The starting design was a 64-residue minibinder that laid two helices against an M24 family metallopeptidase from Lactobacillus.

Target sequence: MSFPLIVQAGESAARVSGLPSQKGVQAGDMVIFDLGIMKDGYASDVSRTVALGEISPAKWEIYETVWLAQETAARAARPGMTAGELDQVARGVIEEAGYGQYFTHRLGHGIGMQVHEPVNLEPGSKQKLEAGMCFSIEPGIYLPGVGGVRIEDCGWLGEDGFHPFTKTRKDLLLL

Starting design: QESALMQAVERAIDIVFEEFEEAIMEGFSDYSDEKKEKVLKKAEEFKEDFLEMAAELLEAIDKR

Computed backbone of the complex, before any changes:
């Protein structure tokens, strides 16, 4: 579990969260860090998950599944797909691994003011993705009693695909 | 020159990571001092990744 820390600067706000509020952390845990920045009506987010020491094979599996889902969706994104089709690309990876019921939220959301309406990467959406749109791709698996993983990049959609704003590693970092 | 917003984001990251490092020290209390120092060094490397990501996100927003 994590909690947000929001920092304000005029009409801008930033949020960073990473620490479970009441249980602390221990070896074998995974911790989700989520950083959000809003400036001039544009928002951009990034999430990374780290492991504290050696983790169980089950935790490795959910991490690798989320990582594969995120990368697969990022590589598949193209103008002309529907938002629901892109959601299904990532969701299908997670479902095939057996974790579909634990991916409990939409794949992502629009950021900024570049679209007529905000895009929502969610099951069944028929909204067409267009070049110039900006959105997040943030699959996650949350297993009660075991742990949670989310990996999120925000980026823009070009004619040639999705271009993440951040270039930081997404492989699992063991602390 | 670093913007006021970036400075605020850096302070937020510092606070979160201070809490994280304190939680590590408590949660790894049975580890040797050498193991704890290694874990904390990796946590600082991860914090630098977050600082870099924050800068990249702000740059992307500024180019819009």
């Amino acid at each position: 579990m994590s909690f947000p820390l929001i920092v304000q600067a005029g009409e801008s706000a930033a949020r960073v969260s990473g620490l479970p509020s009441q249980k602390g952390v221990q070896a074998g845990d995974m911790v989700i860090f989520d950083l959000g920045i809003m400036k001039d009506g544009y928002a951009s987010d990034v999430s990374r998950t780290v492991a504290l020491g050696e983790i169980s094979p089950a935790k490795w599996e959910i991490y690798e599944t989320v990582w594969l889902a995120q990368e697969t969706a990022a590589r598949a994104a193209r103008p002309g797909m529907t938002a629901g089709e892109l959601d299904q690309v990532a969701r299908g990876v997670i479902e095939e691994a057996g974790y579909g019921q634990y991916f409990t939220h939409r794949l992502g959301h629009g950021i900024g003011m570049q679209v007529h309406e905000p895009v929502n990467l969610e099951p069944g959406s028929k909204q067409k993705l267009e070049a110039g749109m900006c959105f997040s791709i943030e699959p996650g698996i949350y297993l009660p009693g075991v742990g949670g993983v989310r990996i999120e990049d925000c980026g823009w959609l070009g004619e040639d695909g999705f271009h993440p704003f951040t270039k930081t590693r997404k492989d699992l970092l063991l602390l | 020159q670093e913007s006021a917003l970036m400075q605020a984001v850096e302070r937020a990251i510092d606070i979160v990571f201070e809490e994280f490092e304190e939680a590590i020290m408590e949660g790894f209390s049975d580890y040797s001092d050498e193991k704890k120092e290694k874990v904390l060094k990796k946590a600082e490397e991860f914090k630098e990744d977050f600082l870099e990501m924050a800068a990249e996100l702000l740059e992307a927003i500024d180019k819009r």

The binder's first helix lay along target Leu5, Val7 and Phe33. Its second ran from target Leu175 across Val50, Val46 and Ile37 to Lys39 and Tyr42, making a largely hydrophobic interface. All structures, and all verdicts on whether binding rose, fell or held, were computed rather than measured. Each step altered the parent sequence, the best design up to that point.

## Step 1

In Ala8Ile + Phe46Arg, the binder's alanine had grazed target Val7, and its phenylalanine had rested against target Phe33, Arg48, Val50 and Leu173. Predicted affinity fell. Ile8 met Val7, but Arg46 lost Phe33 and Arg48 and sat near target Arg169, where like charges probably repelled.

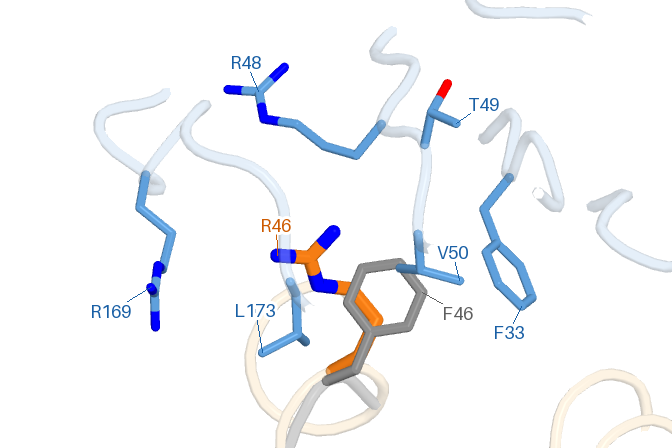
Phe46Arg near target Phe33, Arg48, Val50 and Arg169, with the old side chain gray, the new one orange and target residues blue. In every panel, a dashed line is a polar contact in that particular model; the text counts only contacts that most of the models share.

## Step 2

Met53Ala + Glu56Gln altered the second helix. Met53 had touched target Val46, Arg48, Thr166 and Thr168, while Glu56 touched Thr166 and hydrogen-bonded to the Lys167 backbone. The pair gave a predicted gain and was carried forward. Ala53 retained only Val46, and Gln56 kept its bond while adding contact with Lys167. Binder Ile24 and Glu52 reached target Leu52 and Thr168, respectively, so removing bulk may have let the helices settle closer.

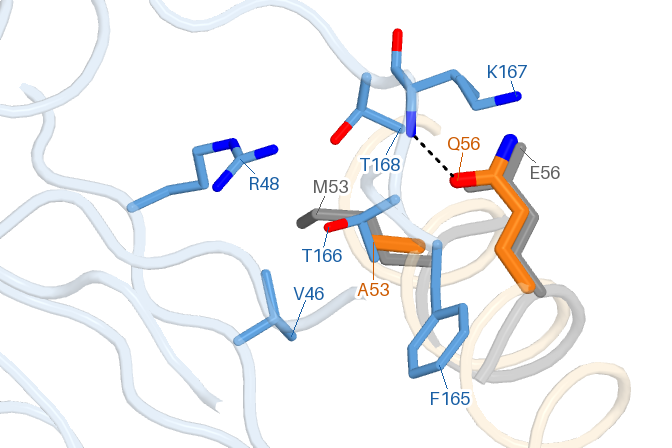
Met53Ala + Glu56Gln beside target Val46, Arg48 and Thr166 to Thr168.

## Step 3

Val16Ala + Gln56Asn shortened the side chains meeting target Val16 and Phe33, and target Thr166 and Lys167, respectively. This was expected to hurt. Ala16 touched target Leu5 instead, and Asn56 kept the backbone bond but no longer nestled against Lys167. Either loss of reach could have been responsible.

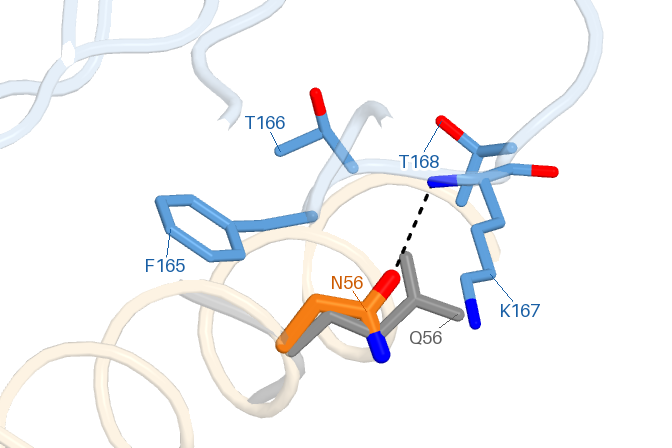
Gln56Asn beside target Thr166 and Lys167.

## Step 4

Before Ala12Val + Leu58Tyr, the alanine had faced target Leu5 and Val7, and the leucine target Ile37. Predicted binding was essentially unchanged, and the parent sequence stayed. Val12 traded Val7 for target Phe3, and Tyr58 moved to target Lys39, apparently exchanges of similar worth.

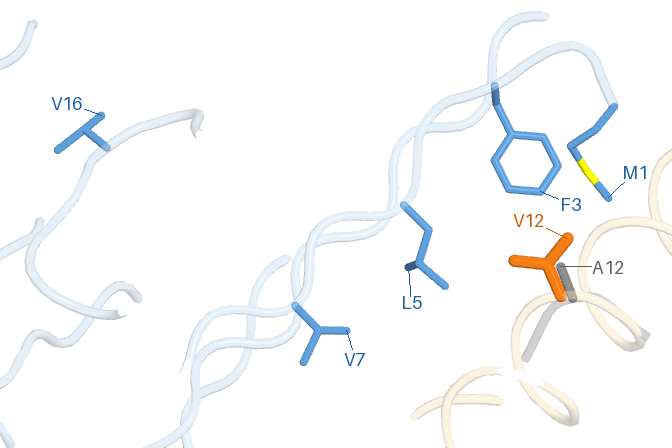
Ala12Val near target Phe3, Leu5 and Val7.

## Step 5

Leu57His + Ile61Gln replaced a leucine lying on target Ser44, Asp45, Val46 and Thr166 and an isoleucine against target Ile37, Lys39 and Ser44. A large predicted loss followed. Both new residues hydrogen-bonded to Ser44, but His57 left Val46 and Gln61 left Ile37 and Lys39. The bonds probably could not repay the cost of burying polar groups.

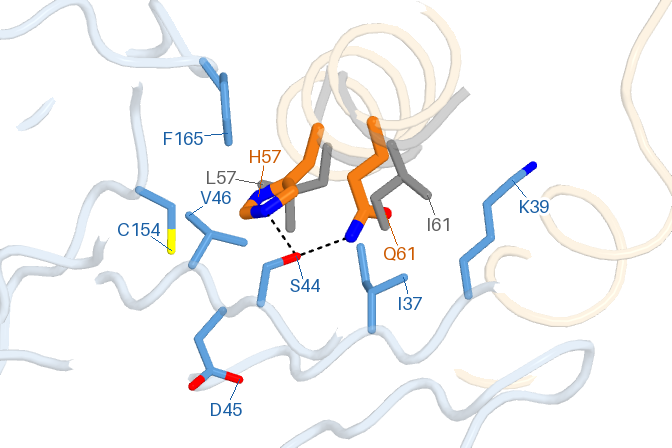
Leu57His + Ile61Gln around target Ile37, Ser44 and Val46.

## Step 6

Phe17Ile + Phe46Ile removed two rings that had contacted target Phe33, the latter also meeting Arg48, Val50 and Leu173. Predicted affinity dropped. Ile17 scarcely reached Phe33, and Ile46 exchanged Arg48 for target Leu175, suggesting that hydrophobicity alone did not replace a broad aromatic face.

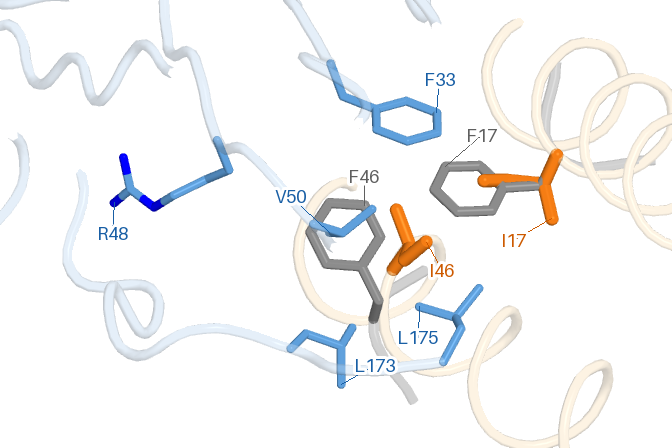
Phe17Ile + Phe46Ile around target Phe33, Arg48 and Val50.

## Step 7

In Lys42Asp + Ile61Tyr, the lysine had touched target Leu175 and bonded to the Leu174 backbone, and the isoleucine had met target Ile37, Lys39 and Ser44. The result was a predicted loss. Asp42 lacked the bond. Tyr61 reached target Met113 and the Tyr42 backbone but left Ile37, and binder Asp62 lost its salt bridge to Lys39. The new contacts seemed not to compensate.

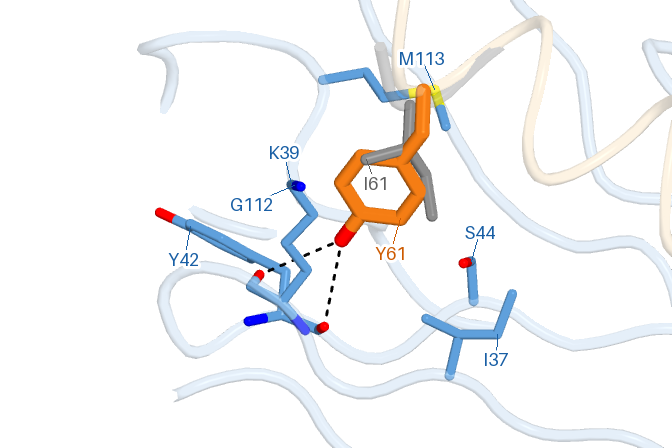
Ile61Tyr near target Ile37, Lys39, Tyr42 and Met113.

## Step 8

Ile15Leu + Ile24Tyr changed the residues touching target Leu5 and Leu52, respectively. The pair was expected to hurt binding. Leu15 kept its partner, while Tyr24 added target Val25 and Leu175 and hydrogen bonds to the Gly53 and Leu175 backbones. These richer contacts did not explain the outcome.

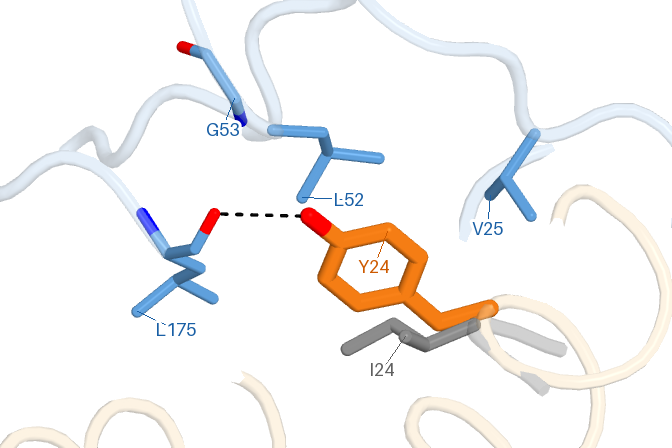
Ile24Tyr among target Val25, Leu52, Gly53 and Leu175.

## Step 9

Leu5Asp + Leu57Ala replaced one leucine beside target Ser12 and Lys39 and another over target Ser44, Asp45, Val46 and Thr166. Predicted affinity rose, and this became the parent sequence. Asp5 formed a salt bridge with Lys39, whereas Ala57 only brushed the surface. The charge pair plausibly drove the gain, though neither change was tested alone.

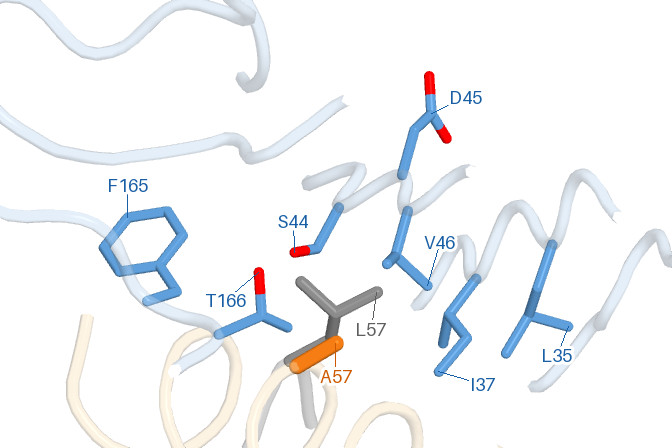
Leu57Ala above target Ser44, Asp45, Val46 and Thr166.

## Step 10

Asp5Trp + Phe46Met changed the aspartate paired with target Lys39 and the ring against target Phe33, Arg48, Val50 and Leu173. Predicted affinity fell sharply. Trp5 touched target Met1 and Lys39 without a salt bridge, and Met46 kept only Phe33 and Val50. Both ends of the interface probably suffered.

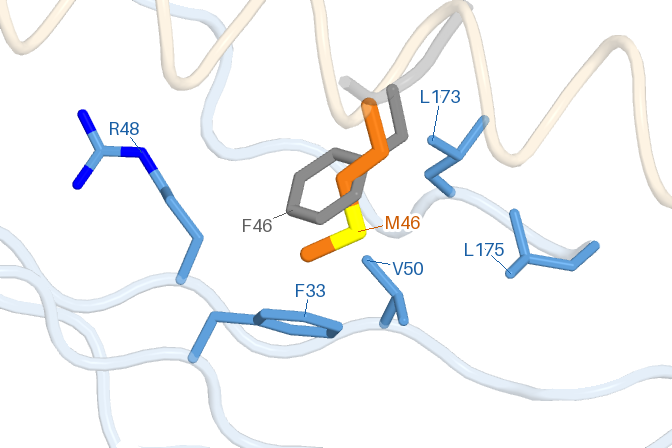
Phe46Met near target Phe33, Arg48, Val50 and Leu173.

## Step 11

Ile13Met + Ala23Ile altered residues that had only skimmed target Leu35 and Val25, respectively. The predicted loss was large. Met13 reached target Val16, and Ile23 met target Gly24 and Val25. The added contacts offered no clear explanation, although the new side chains may have disturbed how the helix sat.

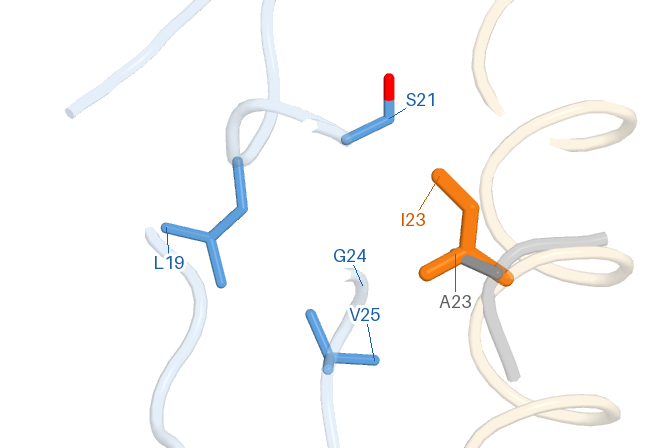
Ala23Ile beside target Gly24 and Val25.

## Step 12

In Val9Leu + Ile61His, the valine had lightly touched target Leu35 and Ile37, and the isoleucine had met target Ile37, Lys39 and Tyr42 to Ser44. Predicted binding weakened. Leu9 engaged Leu35, and His61 bonded to the Lys39 backbone but lost Ile37, Ala43 and Ser44. As with glutamine and tyrosine there, a hydrogen bond seemed a poor trade for the fit against Ile37.

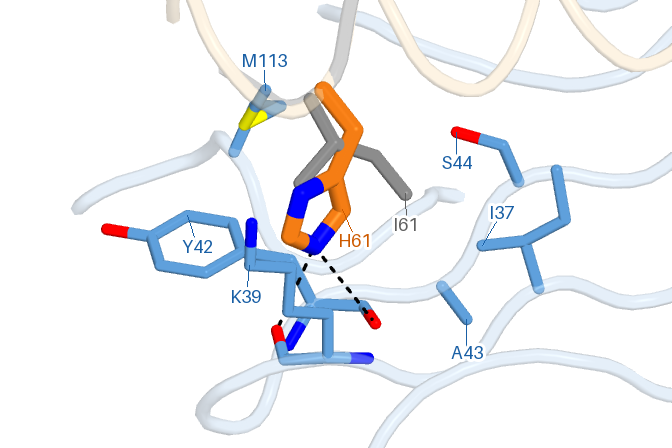
Ile61His near target Ile37, Lys39, Tyr42 and Ser44.

## Step 13

Phe28Tyr + Ala57Leu changed a ring against target Gln26, Ala27 and Leu52 and an alanine just reaching target Ile37, Ser44 and Thr166. This was expected to help, and both changes were kept. Tyr28 touched only Ala27, while the restored Leu57 covered target Ile37, Ser44, Asp45, Val46 and Thr166. Refilling that site was the likelier benefit, suggesting that step 9 had gained despite its alanine.

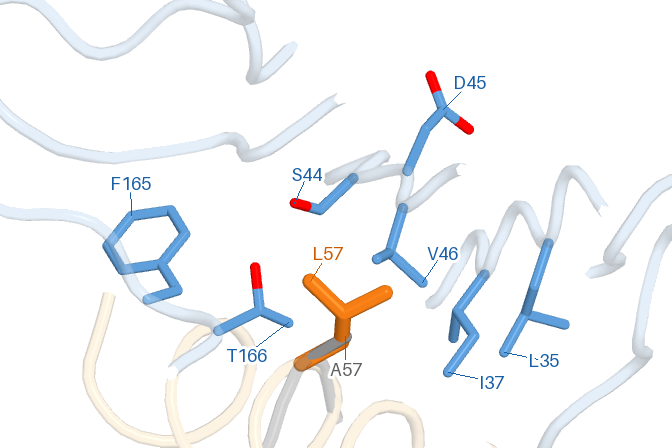
Ala57Leu against target Ile37, Ser44, Val46 and Thr166.

## Step 14

Before Phe50Met + Ala60Gly, the phenylalanine had spanned target Leu5, Phe33, Leu35, Val46 and Arg48, and the alanine had met target Phe165. Predicted affinity held about level, and the parent sequence was retained. Met50 kept only Leu35 and Arg48, and Gly60 hardly reached Phe165. Gains elsewhere, including a backbone hydrogen bond from binder Ala23 to target Val25, may have offset this.

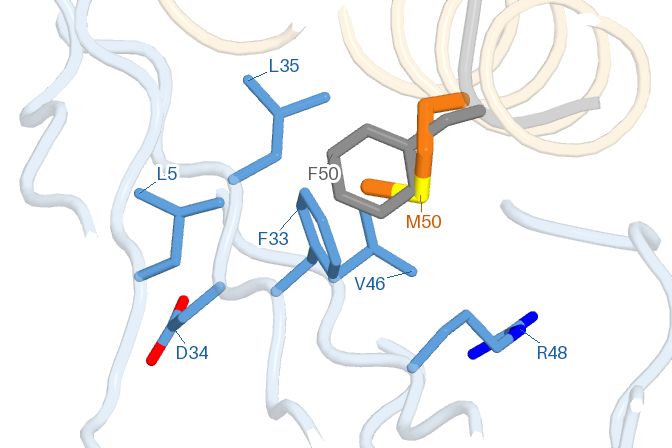
Phe50Met near target Phe33, Leu35, Val46 and Arg48.

## Step 15

Val16Ile + Val39Met enlarged the valines touching target Leu5 and Leu175, respectively. A predicted loss resulted. Both replacements kept the same partners, so the contacts left the cause unclear.

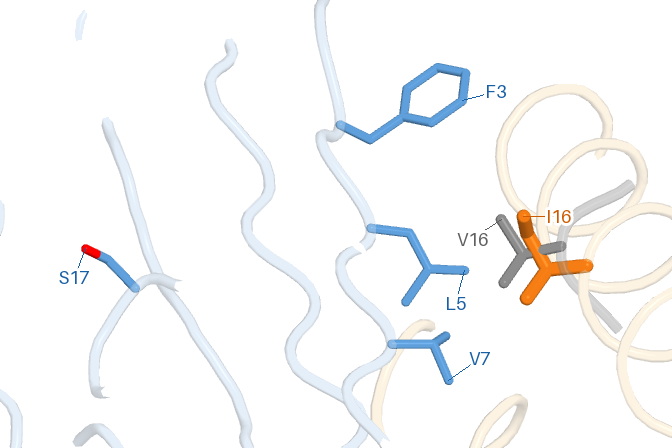
Val16Ile near target Leu5 and Val7.

## Step 16

In Ile13Leu + Leu57Phe, the isoleucine had grazed target Leu5, Val7 and Leu35, and the leucine had covered target Ile37, Ser44 to Val46 and Thr166. The pair was expected to hurt greatly. Leu13 met Leu5, while Phe57 shifted toward target Phe165 and left Asp45, Val46 and Thr166. Binder Ile61 also lost Ile37. Like histidine, the ring may have been the wrong shape for this site.

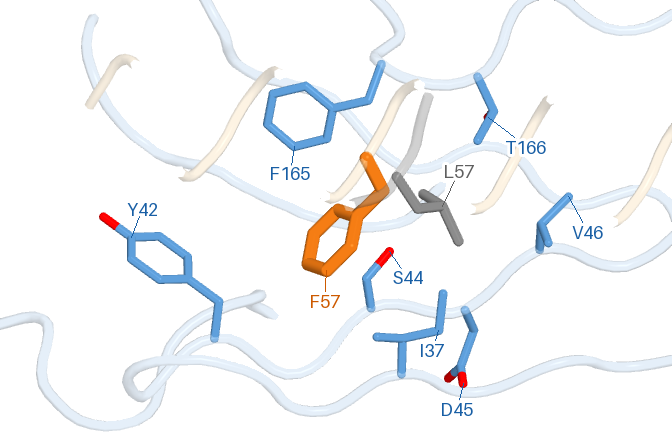
Leu57Phe near target Ile37, Ser44, Val46 and Phe165.

## Step 17

Ile13Asn + Ala43Gly changed residues in slight contact with target Leu5, Val7 and Leu35, and with target Leu175, respectively. Predicted affinity fell steeply. Both new residues remained marginal, and binder Val16 and Phe50 lost target Leu5. Asparagine and glycine favor helices poorly, so the binder's own structure may have suffered.

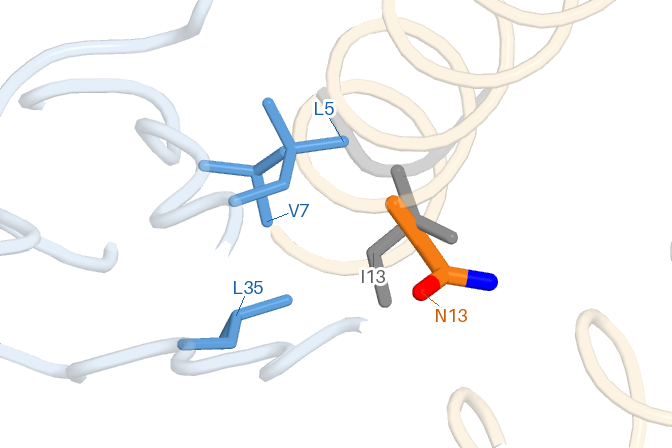
Ile13Asn near target Leu5, Val7 and Leu35.

## Step 18

Phe17Leu + Ala60Leu replaced the residues resting on target Phe33 and Phe165, respectively. The outcome was a large predicted loss. The complex could not be modelled reliably, leaving the new contacts unknown. Losing the ring or crowding Phe165 were both possible causes.

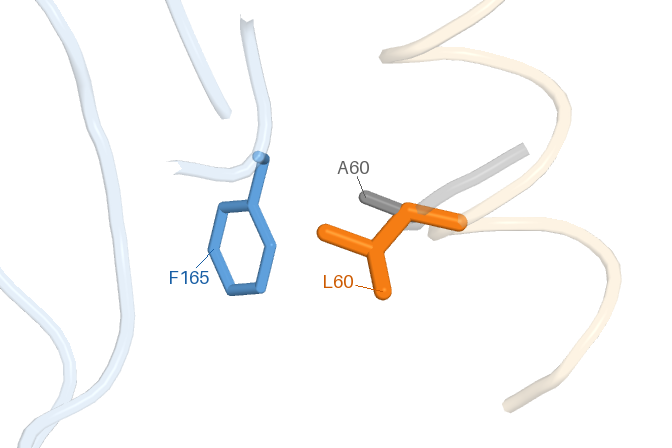
Ala60Leu beside target Phe165.

## The final design

The best design came from step 13 and carried Leu5Asp + Phe28Tyr + Met53Ala + Glu56Gln. Its predicted binding was far better than that of the start, with a confidently modelled interface.

Final design: QESADMQAVERAIDIVFEEFEEAIMEGYSDYSDEKKEKVLKKAEEFKEDFLEAAAQLLEAIDKR

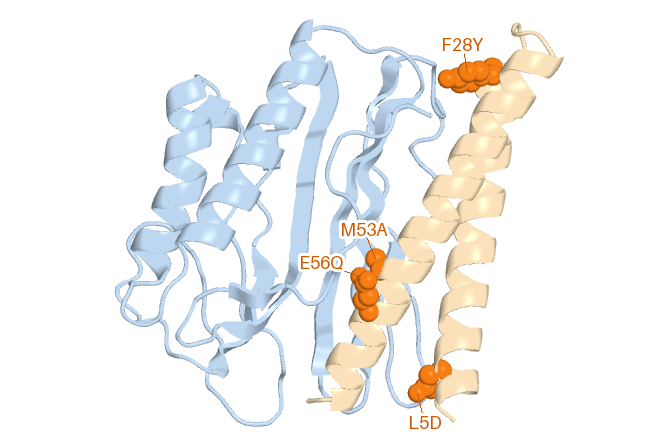
The final complex, with the target pale blue, the binder pale orange and side chains differing from the start as orange spheres.

## What the target wants

Because changes came in pairs, preferences at single positions remained inferences. The predictions favored a hydrophobic core around target Phe33, supplied by binder Phe17, Phe20, Phe46 and Phe50. Of these, position 50 tolerated methionine, and position 20 was untested. They also favored aliphatic Leu57 and Ile61 over target Ile37 and Ser44, a small residue at 53, and glutamine at 56 reaching the target Lys167 backbone. Acidic residues at 5 and 62 suited target Lys39.

The predictions argued against positive charge at 46 near target Arg169, rings at 57, and polar or aromatic replacements at 61. They also favored keeping binder Val16 and Ile13. The latter made little contact, yet every pair that replaced it brought a large predicted loss.